# Reading a minibinder's interface with an aldolase, swap by swap

We start with an 87-residue minibinder that lays two helices and their connecting loop against a putative 4-hydroxy-4-methyl-2-oxoglutarate aldolase.

Target sequence: MLTIGPAFERPSIDLIEAYRHLPVATISDVLGPGHVMNASVRALRPGMRLLGAAYTLKLPPADNLGMHVAVREANAGDVIVAEQSGGALGAPVGEIMAMAAMHKGLAGIVLNGAVRDAEKLRAEPWPVFAACIYAQQCRKDGPAWLQTTIDCAGVTVHPGDLIVGDDDGVVVVPFASIASVAQEVVKKMEKESLRIASIAQGFISPAWLDAAIERAGLVLSVNQ

Starting binder: SRLAQVLELERRVAASHERLMEEYLRFLREVRRRGGSLQDPETARELERFERRFERIASMFVALIFLKRAARKEEERRRRSGGGPSS

Predicted structure:
């Protein structure tokens, strides 16, 4: 049985574009805990960048029928976000699936499961983020759940949330927060540039360090 | 055109950011020259002033992202309505 949830709103193209160069780590700092997928979910190749509205998918173990349906149903510019139960018992994404998604104009795929054809996938600029690499193919029987709220790699993902990925992993920006988070990230990046400039001028320790040491308590070990 | 106006505004904001960064670097060199610390109360107050000025510029860069997109859409609409350049 295939379940497709209701139509959902996507962020505007200009909101998505505002994130083109924003680092996942800085976005995570602004959002606070609970928005970054488990560390096992990595770019398949260094330098891959994921950016787009979430098209959510839930798959059963070792079955990828729903992935084929998601590639057909998603809009150009979407990121397919796939939750897969049962660990890496089969790879739902290989070369053929990725080529189909790329030619559909999808912005990429992220899953808390396996991919295969790693050499071929790494050769393409099109972004794939996964938890592991495994050669075994999937069944095509279902069930699947599309366009519903999922839990992918420890993060709740709603259809239309913004997905951002880089070498530090994948962060999920809630749909309602996309504009405000972008603004706060840019402000934080400016603060970071000031700190970097201060380091270049020889101010190695941050201004808050002495206070933090005092709060933590300092015991000096002396030679006696 | 609107696009030209927005691009000129962007250039002026970028120039202001560059001047502000130069001012900040001069301030840091002076603090170091006198053997000061970033934790000194007067120095910390100046750092907060710089941070607020940089935050205002950062907000302007974010606004420019949206303004440029709107201006590009308007420019594309004009090209379609007016046809290609004939003069």
């Amino acid at each position: 049985m295939l379940t497709i949830g209701p139509a959902f709103e996507r962020p505007s193209i200009d909101l998505i574009e505002a994130y083109r160069h924003l680092p996942v780590a800085t976005i995570s700092d602004v959002l606070g805990p609970g928005h970054v997928m488990n560390a096992s979910v990595r770019a398949l190749r260094p330098g891959m960048r994921l950016l787009g509205a979430a098209y959510t998918l839930k798959l059963p173990p070792a079955d990828n029928l729903g992935m084929h349906v998601a590639v057909r149903e998603a809009n150009a510019g979407d990121v397919i976000v796939a939750e897969q139960s049962g660990g890496a018992l089969g790879a739902p994404v290989g070369e053929i699936m990725a080529m189909a998604a790329m030619h559909k104009g999808l912005a990429g795929i992220v899953l808390n499961g396996a991919v295969r054809d790693a050499e071929k996938l790494r050769a393409e600029p099109w972004p794939v983020f996964a938890a592991c690499i495994y050669a075994q193919q999937c069944r095509k029987d279902g069930p699947a759940w599309l366009q519903t709220t999922i839990d992918c790699a420890g993060v709740t993902v709603h259809p239309g949330d913004l997905i951002v990925g880089d070498d530090d992993g994948v962060v999920v920006v809630p749909f309602a927060s996309i504009a405000s988070v972008a603004q706060e990230v840019v402000k934080k990046m400016e603060k970071e540039s000031l700190r970097i400039a201060s380091i270049a001028q020889g101010f190695i320790s941050p201004a808050w360090l002495d206070a933090a040491i005092e709060r933590a308590g300092l015991v000096l070990s002396v030679n006696q | 055109s609107r696009l030209a106006q927005v691009l000129e505004l962007e250039r002026r904001v970028a120039a202001s950011h560059e001047r502000l960064m130069e001012e900040y670097l001069r301030f840091l060199r002076e603090v170091r020259r006198r053997g000061g610390s970033l934790q000194d109360p007067e120095t910390a107050r100046e750092l907060e002033r710089f941070e607020r000025r940089f935050e205002r510029i950062a907000s302007m860069f974010v606004a420019l992202i949206f303004l440029k997109r709107a201006a590009r859409k308007e420019e594309e609409r004009r090209r379609r309505s007016g046809g290609g350049p004939s003069s």

On binder helix 1, H17 hydrogen-bonds to target E190, while Y24, L28, V31 and R32 cover the target from L194 to F203. In the binder's loop, L38 meets target F203 and Q39 hydrogen-bonds to target D210. Helix 2 runs from F54, against target L194, to F66 and R69, beside target D14.

All structures here are predicted, and every change in binding is a computational judgment of those structures, never a measurement. Each variant is built on, and compared with, the best design so far, our parent sequence.

## 1. L38Y+E51W+A58W

Which way does L38Y+E51W+A58W shift affinity? Sharply downward, the prediction says. In the parent sequence, L38 rests on target F203, E51 grazes target K191 and L194, and A58 sits against target V186 and K187. The large aromatic rings may crowd the interface, but the variant has no reliable bound structure, so we cannot single one out.

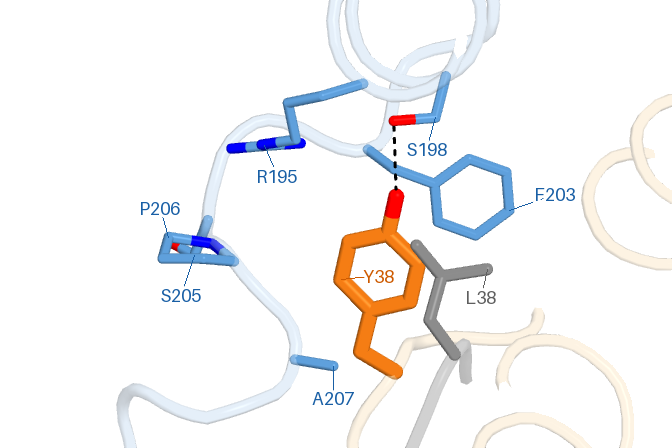
L38Y near target F203 and A207, with the old side chain gray, the new one orange and target residues blue. In every panel, a dashed line is a polar contact in that particular model; the description keeps to bonds found in a majority of the models.

## 2. L28Q+R32Q+E55R

True or false: L28Q+R32Q+E55R boosts affinity? False; predicted affinity plunges, and the binder's placement becomes uncertain. Binder L28 originally lies across target A197, S198, Q201 and F203, R32 bonds to the target's Q201 backbone, and E55 pairs with target K191. Making the leucine polar and putting a positive charge beside lysines could both hurt.

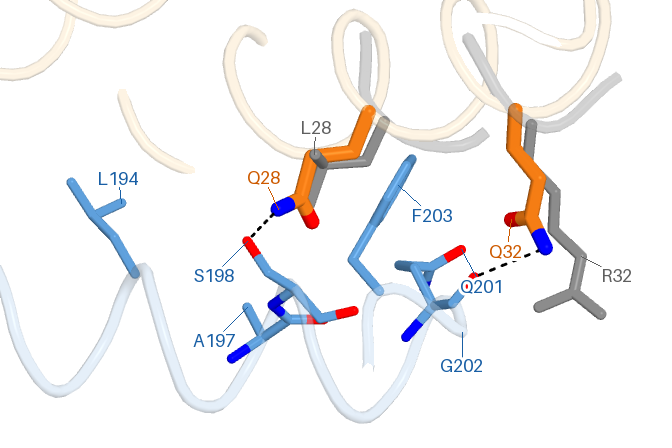
L28Q and R32Q beside target A197, S198, Q201 and F203.

## 3. E55Y

What does E55Y do to binding? Nothing notable in the model, so the parent sequence stays. Tyrosine gives up the salt bridge to target K191 but leans on both K187 and K191, while binder R32 moves its hydrogen bond from the backbone of target Q201 to that of G202. Ring packing may repay the lost charge pair.

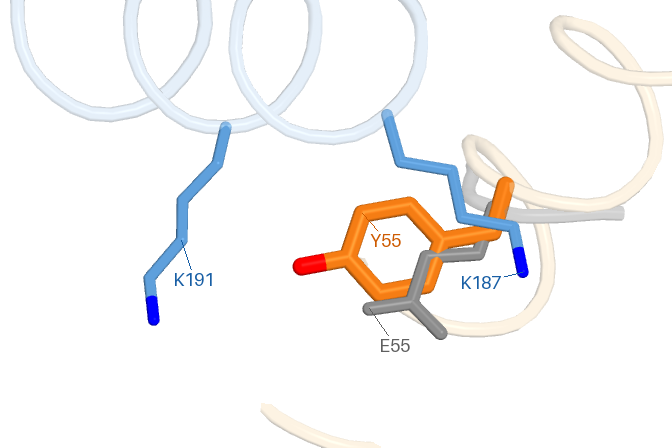
E55Y with target K187 and K191.

## 4. R29K+E55Y+I65E

Can R29K+E55Y+I65E out-bind the parent sequence? No, it is predicted to fall far short, with no trustworthy docking arrangement. E55Y alone is tolerated, and binder R29 only brushes target Q201. Suspicion therefore falls on I65E, which puts a charge where a hydrophobic side chain meets target A18, though that swap is not tested alone.

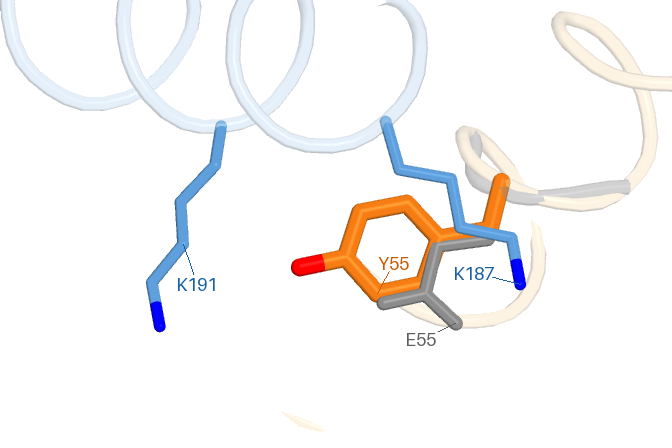
The E55Y swap of this variant beside target K187 and K191.

## 5. R32M+E51Q+F54N

Would someone kindly tell me whether R32M+E51Q+F54N gains or loses affinity? It loses predicted affinity. Binder M32 touches target G202 and F203 but forfeits the hydrogen bond to Q201, and binder Q51 stays marginal. N54 keeps contact with target L194 and bonds to the target's E190 backbone, while binder M21 also reaches L194. Those gains apparently cannot cover the combined losses.

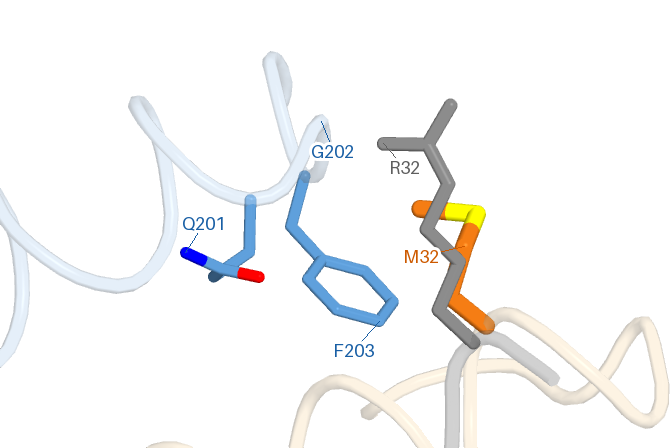
R32M next to target Q201, G202 and F203.

## 6. R29E+V31I+Q39E

Where do you expect R29E+V31I+Q39E to move affinity? Downward, by the computation. Binder position 29 still only skims target Q201, and I31 meets target F203 as valine does. E39, however, replaces a hydrogen bond to target D210 with a nearby negative charge, making repulsion the likeliest explanation.

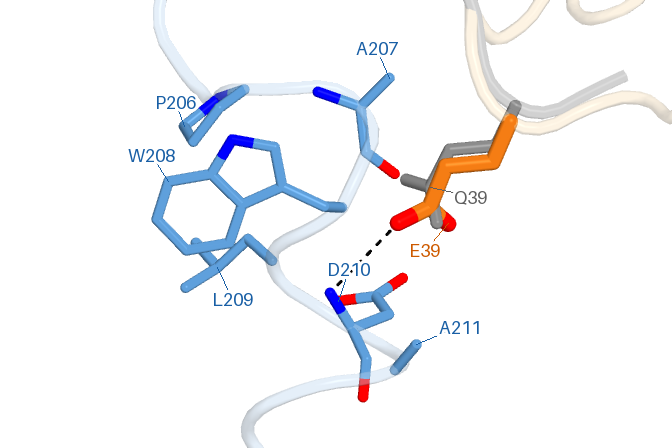
Q39E near target A207 and D210.

## 7. V31S+R32L+F66Y

True or false: V31S+R32L+F66Y tightens binding? False; modelled binding is much weaker, and no convincing complex emerges. In the parent sequence, V31 and R32 both cover target F203, and F66 lies on target D14 and L15. Serine offers less hydrophobic surface, and leucine cannot make arginine's hydrogen bond to target Q201. Either might contribute.

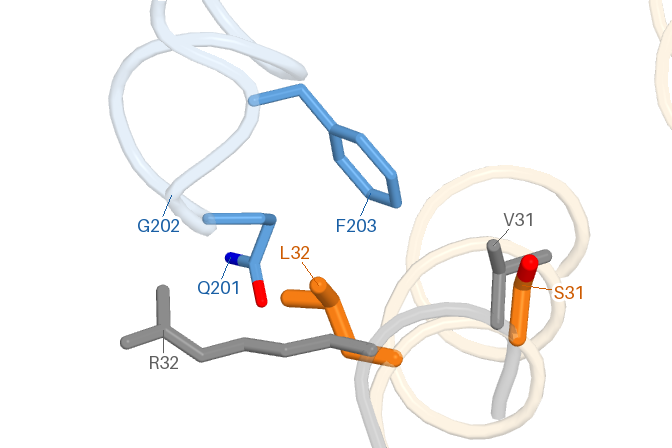
R32L and V31S around target Q201, G202 and F203.

## 8. F54I

What happens to binding with F54I? It strengthens greatly in the prediction, and this becomes the parent sequence. Phenylalanine engages only target L194, whereas isoleucine nestles against E190, K191 and L194. Binder M21, L25 and E55 also gain packing against target L194, Q201 and K191, respectively. A compact side chain branched near the backbone seems to let both helices settle.

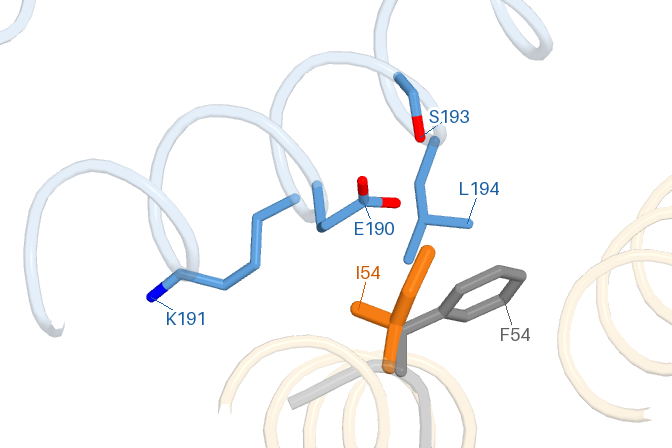
F54I among target E190, K191, S193 and L194.

## 9. F66Y

Can F66Y beat the parent sequence? No, the model calls it a tie, and we keep phenylalanine. Either ring rests on target D14 and L15, so the hydroxyl appears to add nothing. This also hints that variant 7 suffers from its other swaps, although its parent sequence differs.

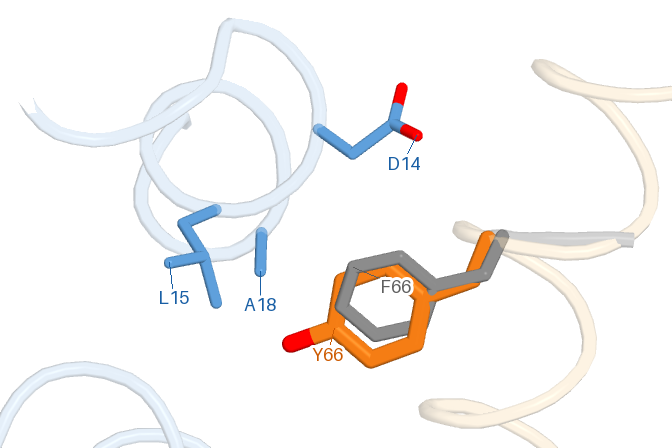
F66Y beside target D14, L15 and A18.

## 10. R32N+Q39R+R69H

Could you tell me whether R32N+Q39R+R69H gains or loses affinity? Neither, as computed, so none of it is kept. Binder N32 preserves the contacts with target Q201 and F203. R39 trades hydrogen bonds and packing for a salt bridge to target D210, while H69 trades a salt bridge to target D14 for a hydrogen bond. The exchanges may cancel.

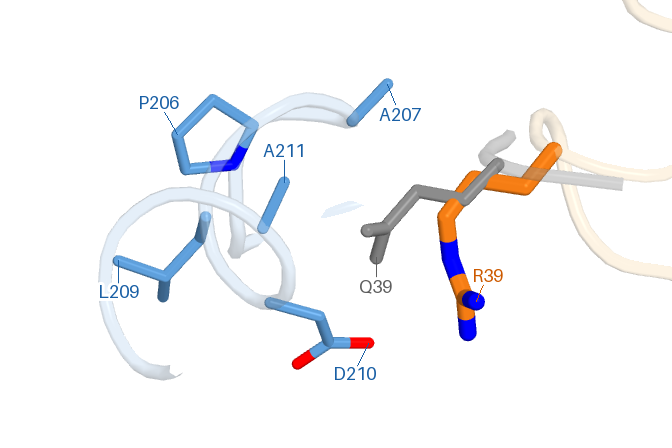
Q39R near target A207 and D210.

## 11. H17R+Q39S+R69N

In which direction does H17R+Q39S+R69N push affinity? Upward, we predict, and all three swaps carry forward. Where histidine hydrogen-bonds to target E190, binder R17 lies along it, forms a salt bridge and also bonds to target S193. The smaller S39 and N69 hydrogen-bond to target D210 and D14, respectively. Arginine's reach and charge plausibly help, but the gain belongs to the set.

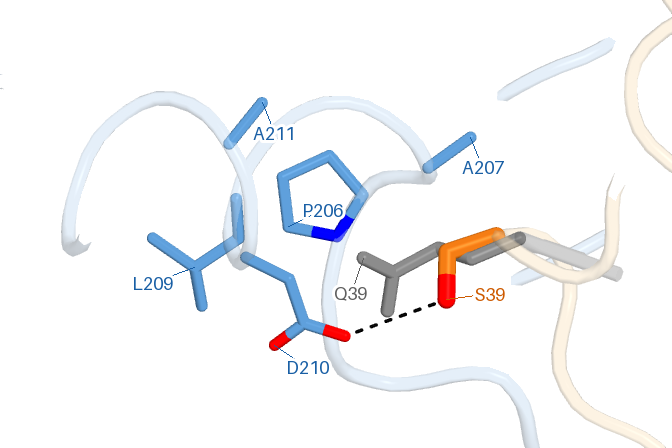
Q39S near target A207 and D210.

## 12. R17N+L38R+I54F

True or false: R17N+L38R+I54F raises affinity? False; computed affinity drops steeply. Binder N17 hardly reaches target E190, and R38, despite bonding to the target's S205 backbone, brings its charge close to target R195. F54 loses target E190 and K191, and supporting packing from binder M21, E51 and E55 disappears. Undoing F54I probably explains part of the fall.

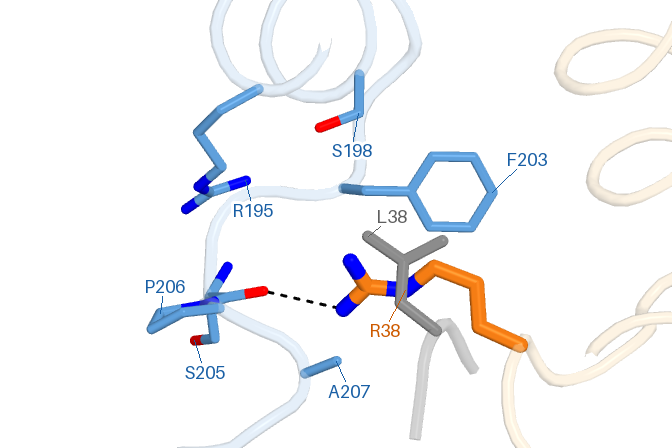
L38R among target R195, F203, S205 and A207.

## 13. F61Q+V62M+I65F

How does F61Q+V62M+I65F affect binding? It strengthens predicted binding and gives us a new parent sequence. Binder M62 keeps valine's contacts with target Q183 and V186 and extends to A18 and A182. F65 covers target E17 as well as A18, while binder Q61 merely grazes target E190. The larger side chains appear to fill space between target helices, though their separate contributions are unknown.

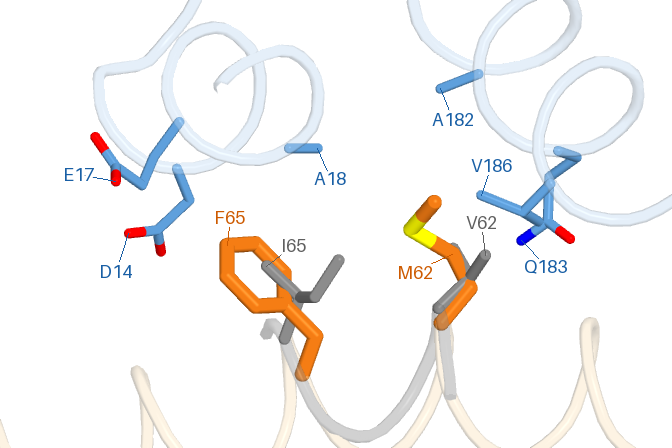
V62M and I65F with target E17, A18, A182, Q183 and V186.

## 14. M21V

Can M21V bind more tightly than the parent sequence? No, they tie in the prediction, and methionine stays. The shorter valine loses steady contact with target L194, which suggests that this particular contact contributes little.

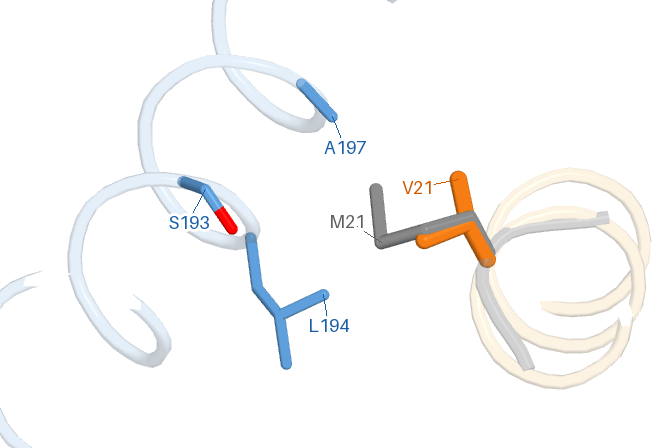
M21V near target S193, L194 and A197.

## 15. M21T+F66I+K73H

Who can tell me whether M21T+F66I+K73H gains or loses affinity? It is expected to lose. Binder T21 lets go of target L194, much as the tolerated valine does. More telling, perhaps, I66 scarcely reaches target D14 and L15, and H73 reduces a salt bridge with target D14 to a hydrogen bond. New bonds from binder S59 and N69 apparently fail to compensate.

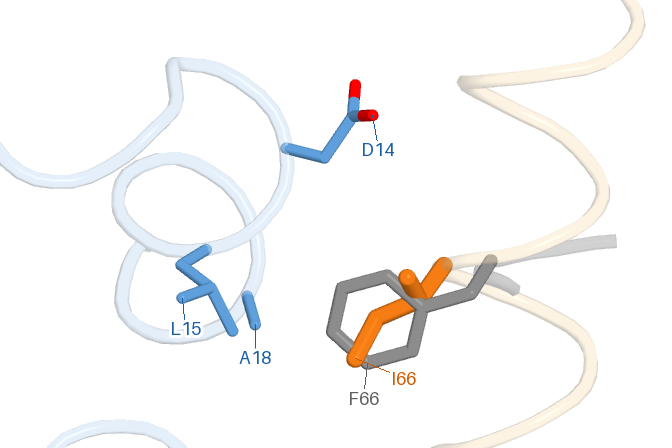
F66I beside target D14, L15 and A18.

## 16. L47F+A58L+F65M

Which way does affinity go with L47F+A58L+F65M? Far downward, in the model. Binder F47 gains packing on target L194 and A207, but M65 loses the ring's hold on target E17 and A18. L58 meets the same target residues as alanine (V186, K187 and E190), while binder R17 and Y24 lose contacts. Added bulk may be prying helix 1 away.

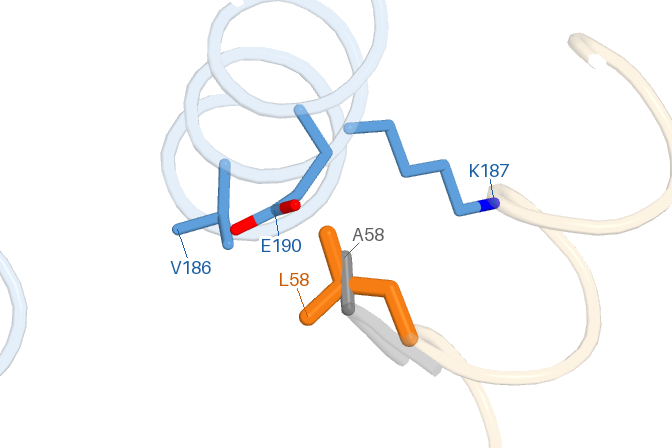
A58L against target V186, K187 and E190.

## 17. L20Y+M21L+I54L

True or false: L20Y+M21L+I54L improves affinity? False; the predicted loss is large. Binder Y20 finds no steady partner, L21 only brushes target L194, and L54 loses target K191. Binder R17 and A58 also stop packing against target E190. Leucine and isoleucine are the same size, so branching may matter at position 54, though the other swaps cloud that inference.

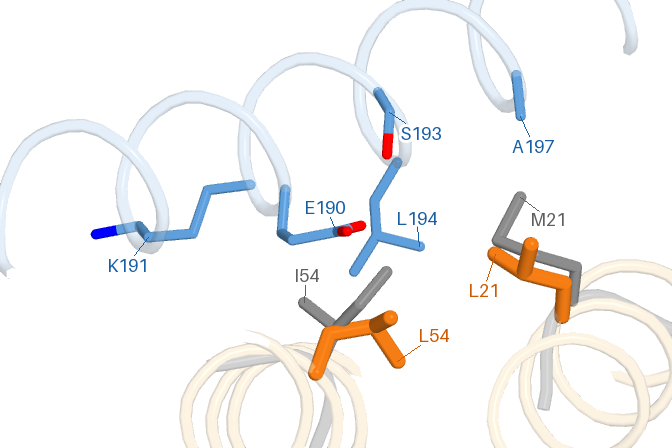
I54L and M21L near target E190, K191 and L194.

## 18. R32M+S59E+N69M

What does R32M+S59E+N69M do to binding? Modelled binding holds steady, and the parent sequence stands. Binder E59 gains a salt bridge to target K187 and packing against Q183 and K187. Binder M32 and M69 stay in contact but surrender hydrogen bonds to target Q201 and D14, respectively. Gains and losses seem to balance.

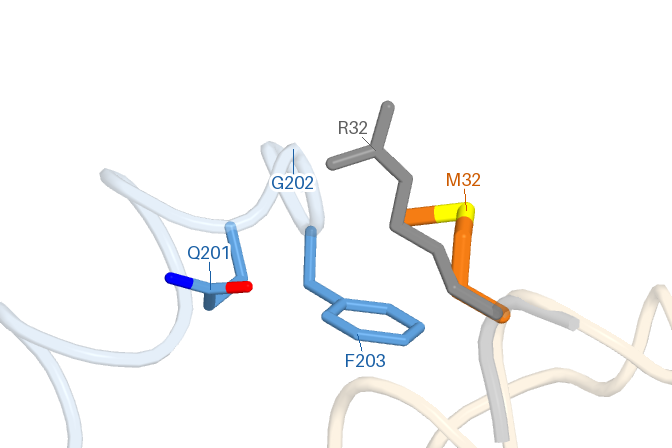
R32M beside target Q201, G202 and F203.

## What this target wants

The best design is variant 13, which carries H17R+Q39S+F54I+F61Q+V62M+I65F+R69N. Its interface is modelled with confidence, and it is predicted to bind far better than the start.

Final binder: SRLAQVLELERRVAASRERLMEEYLRFLREVRRRGGSLSDPETARELERFERRIERIASMQMALFFLKNAARKEEERRRRSGGGPSS

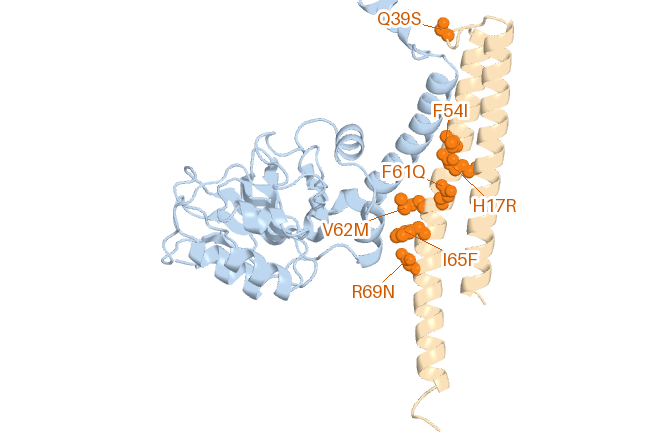
The whole final complex, with the target pale blue, the binder pale orange and side chains that differ from the start as orange spheres.

The predictions most clearly favor isoleucine at binder position 54, against target E190, K191 and L194. From grouped swaps, they also favor arginine at 17 facing target E190, methionine at 62 and phenylalanine at 65 around target A18, and hydrophobic residues at 28, 31 and 38 around target F203. They support keeping position 58 small, position 66 aromatic and K73 paired with target D14, with a hydrogen-bonding or positive side chain at 39 for target D210. Binder positions 21, 32, 55 and 69 tolerate some change.

The predictions disfavor combinations that put like charges near target D210, R195 or K191, make hydrophobic contacts polar, or add bulk at binder position 58. An extra contact appears worthwhile only when the rest of the interface stays seated.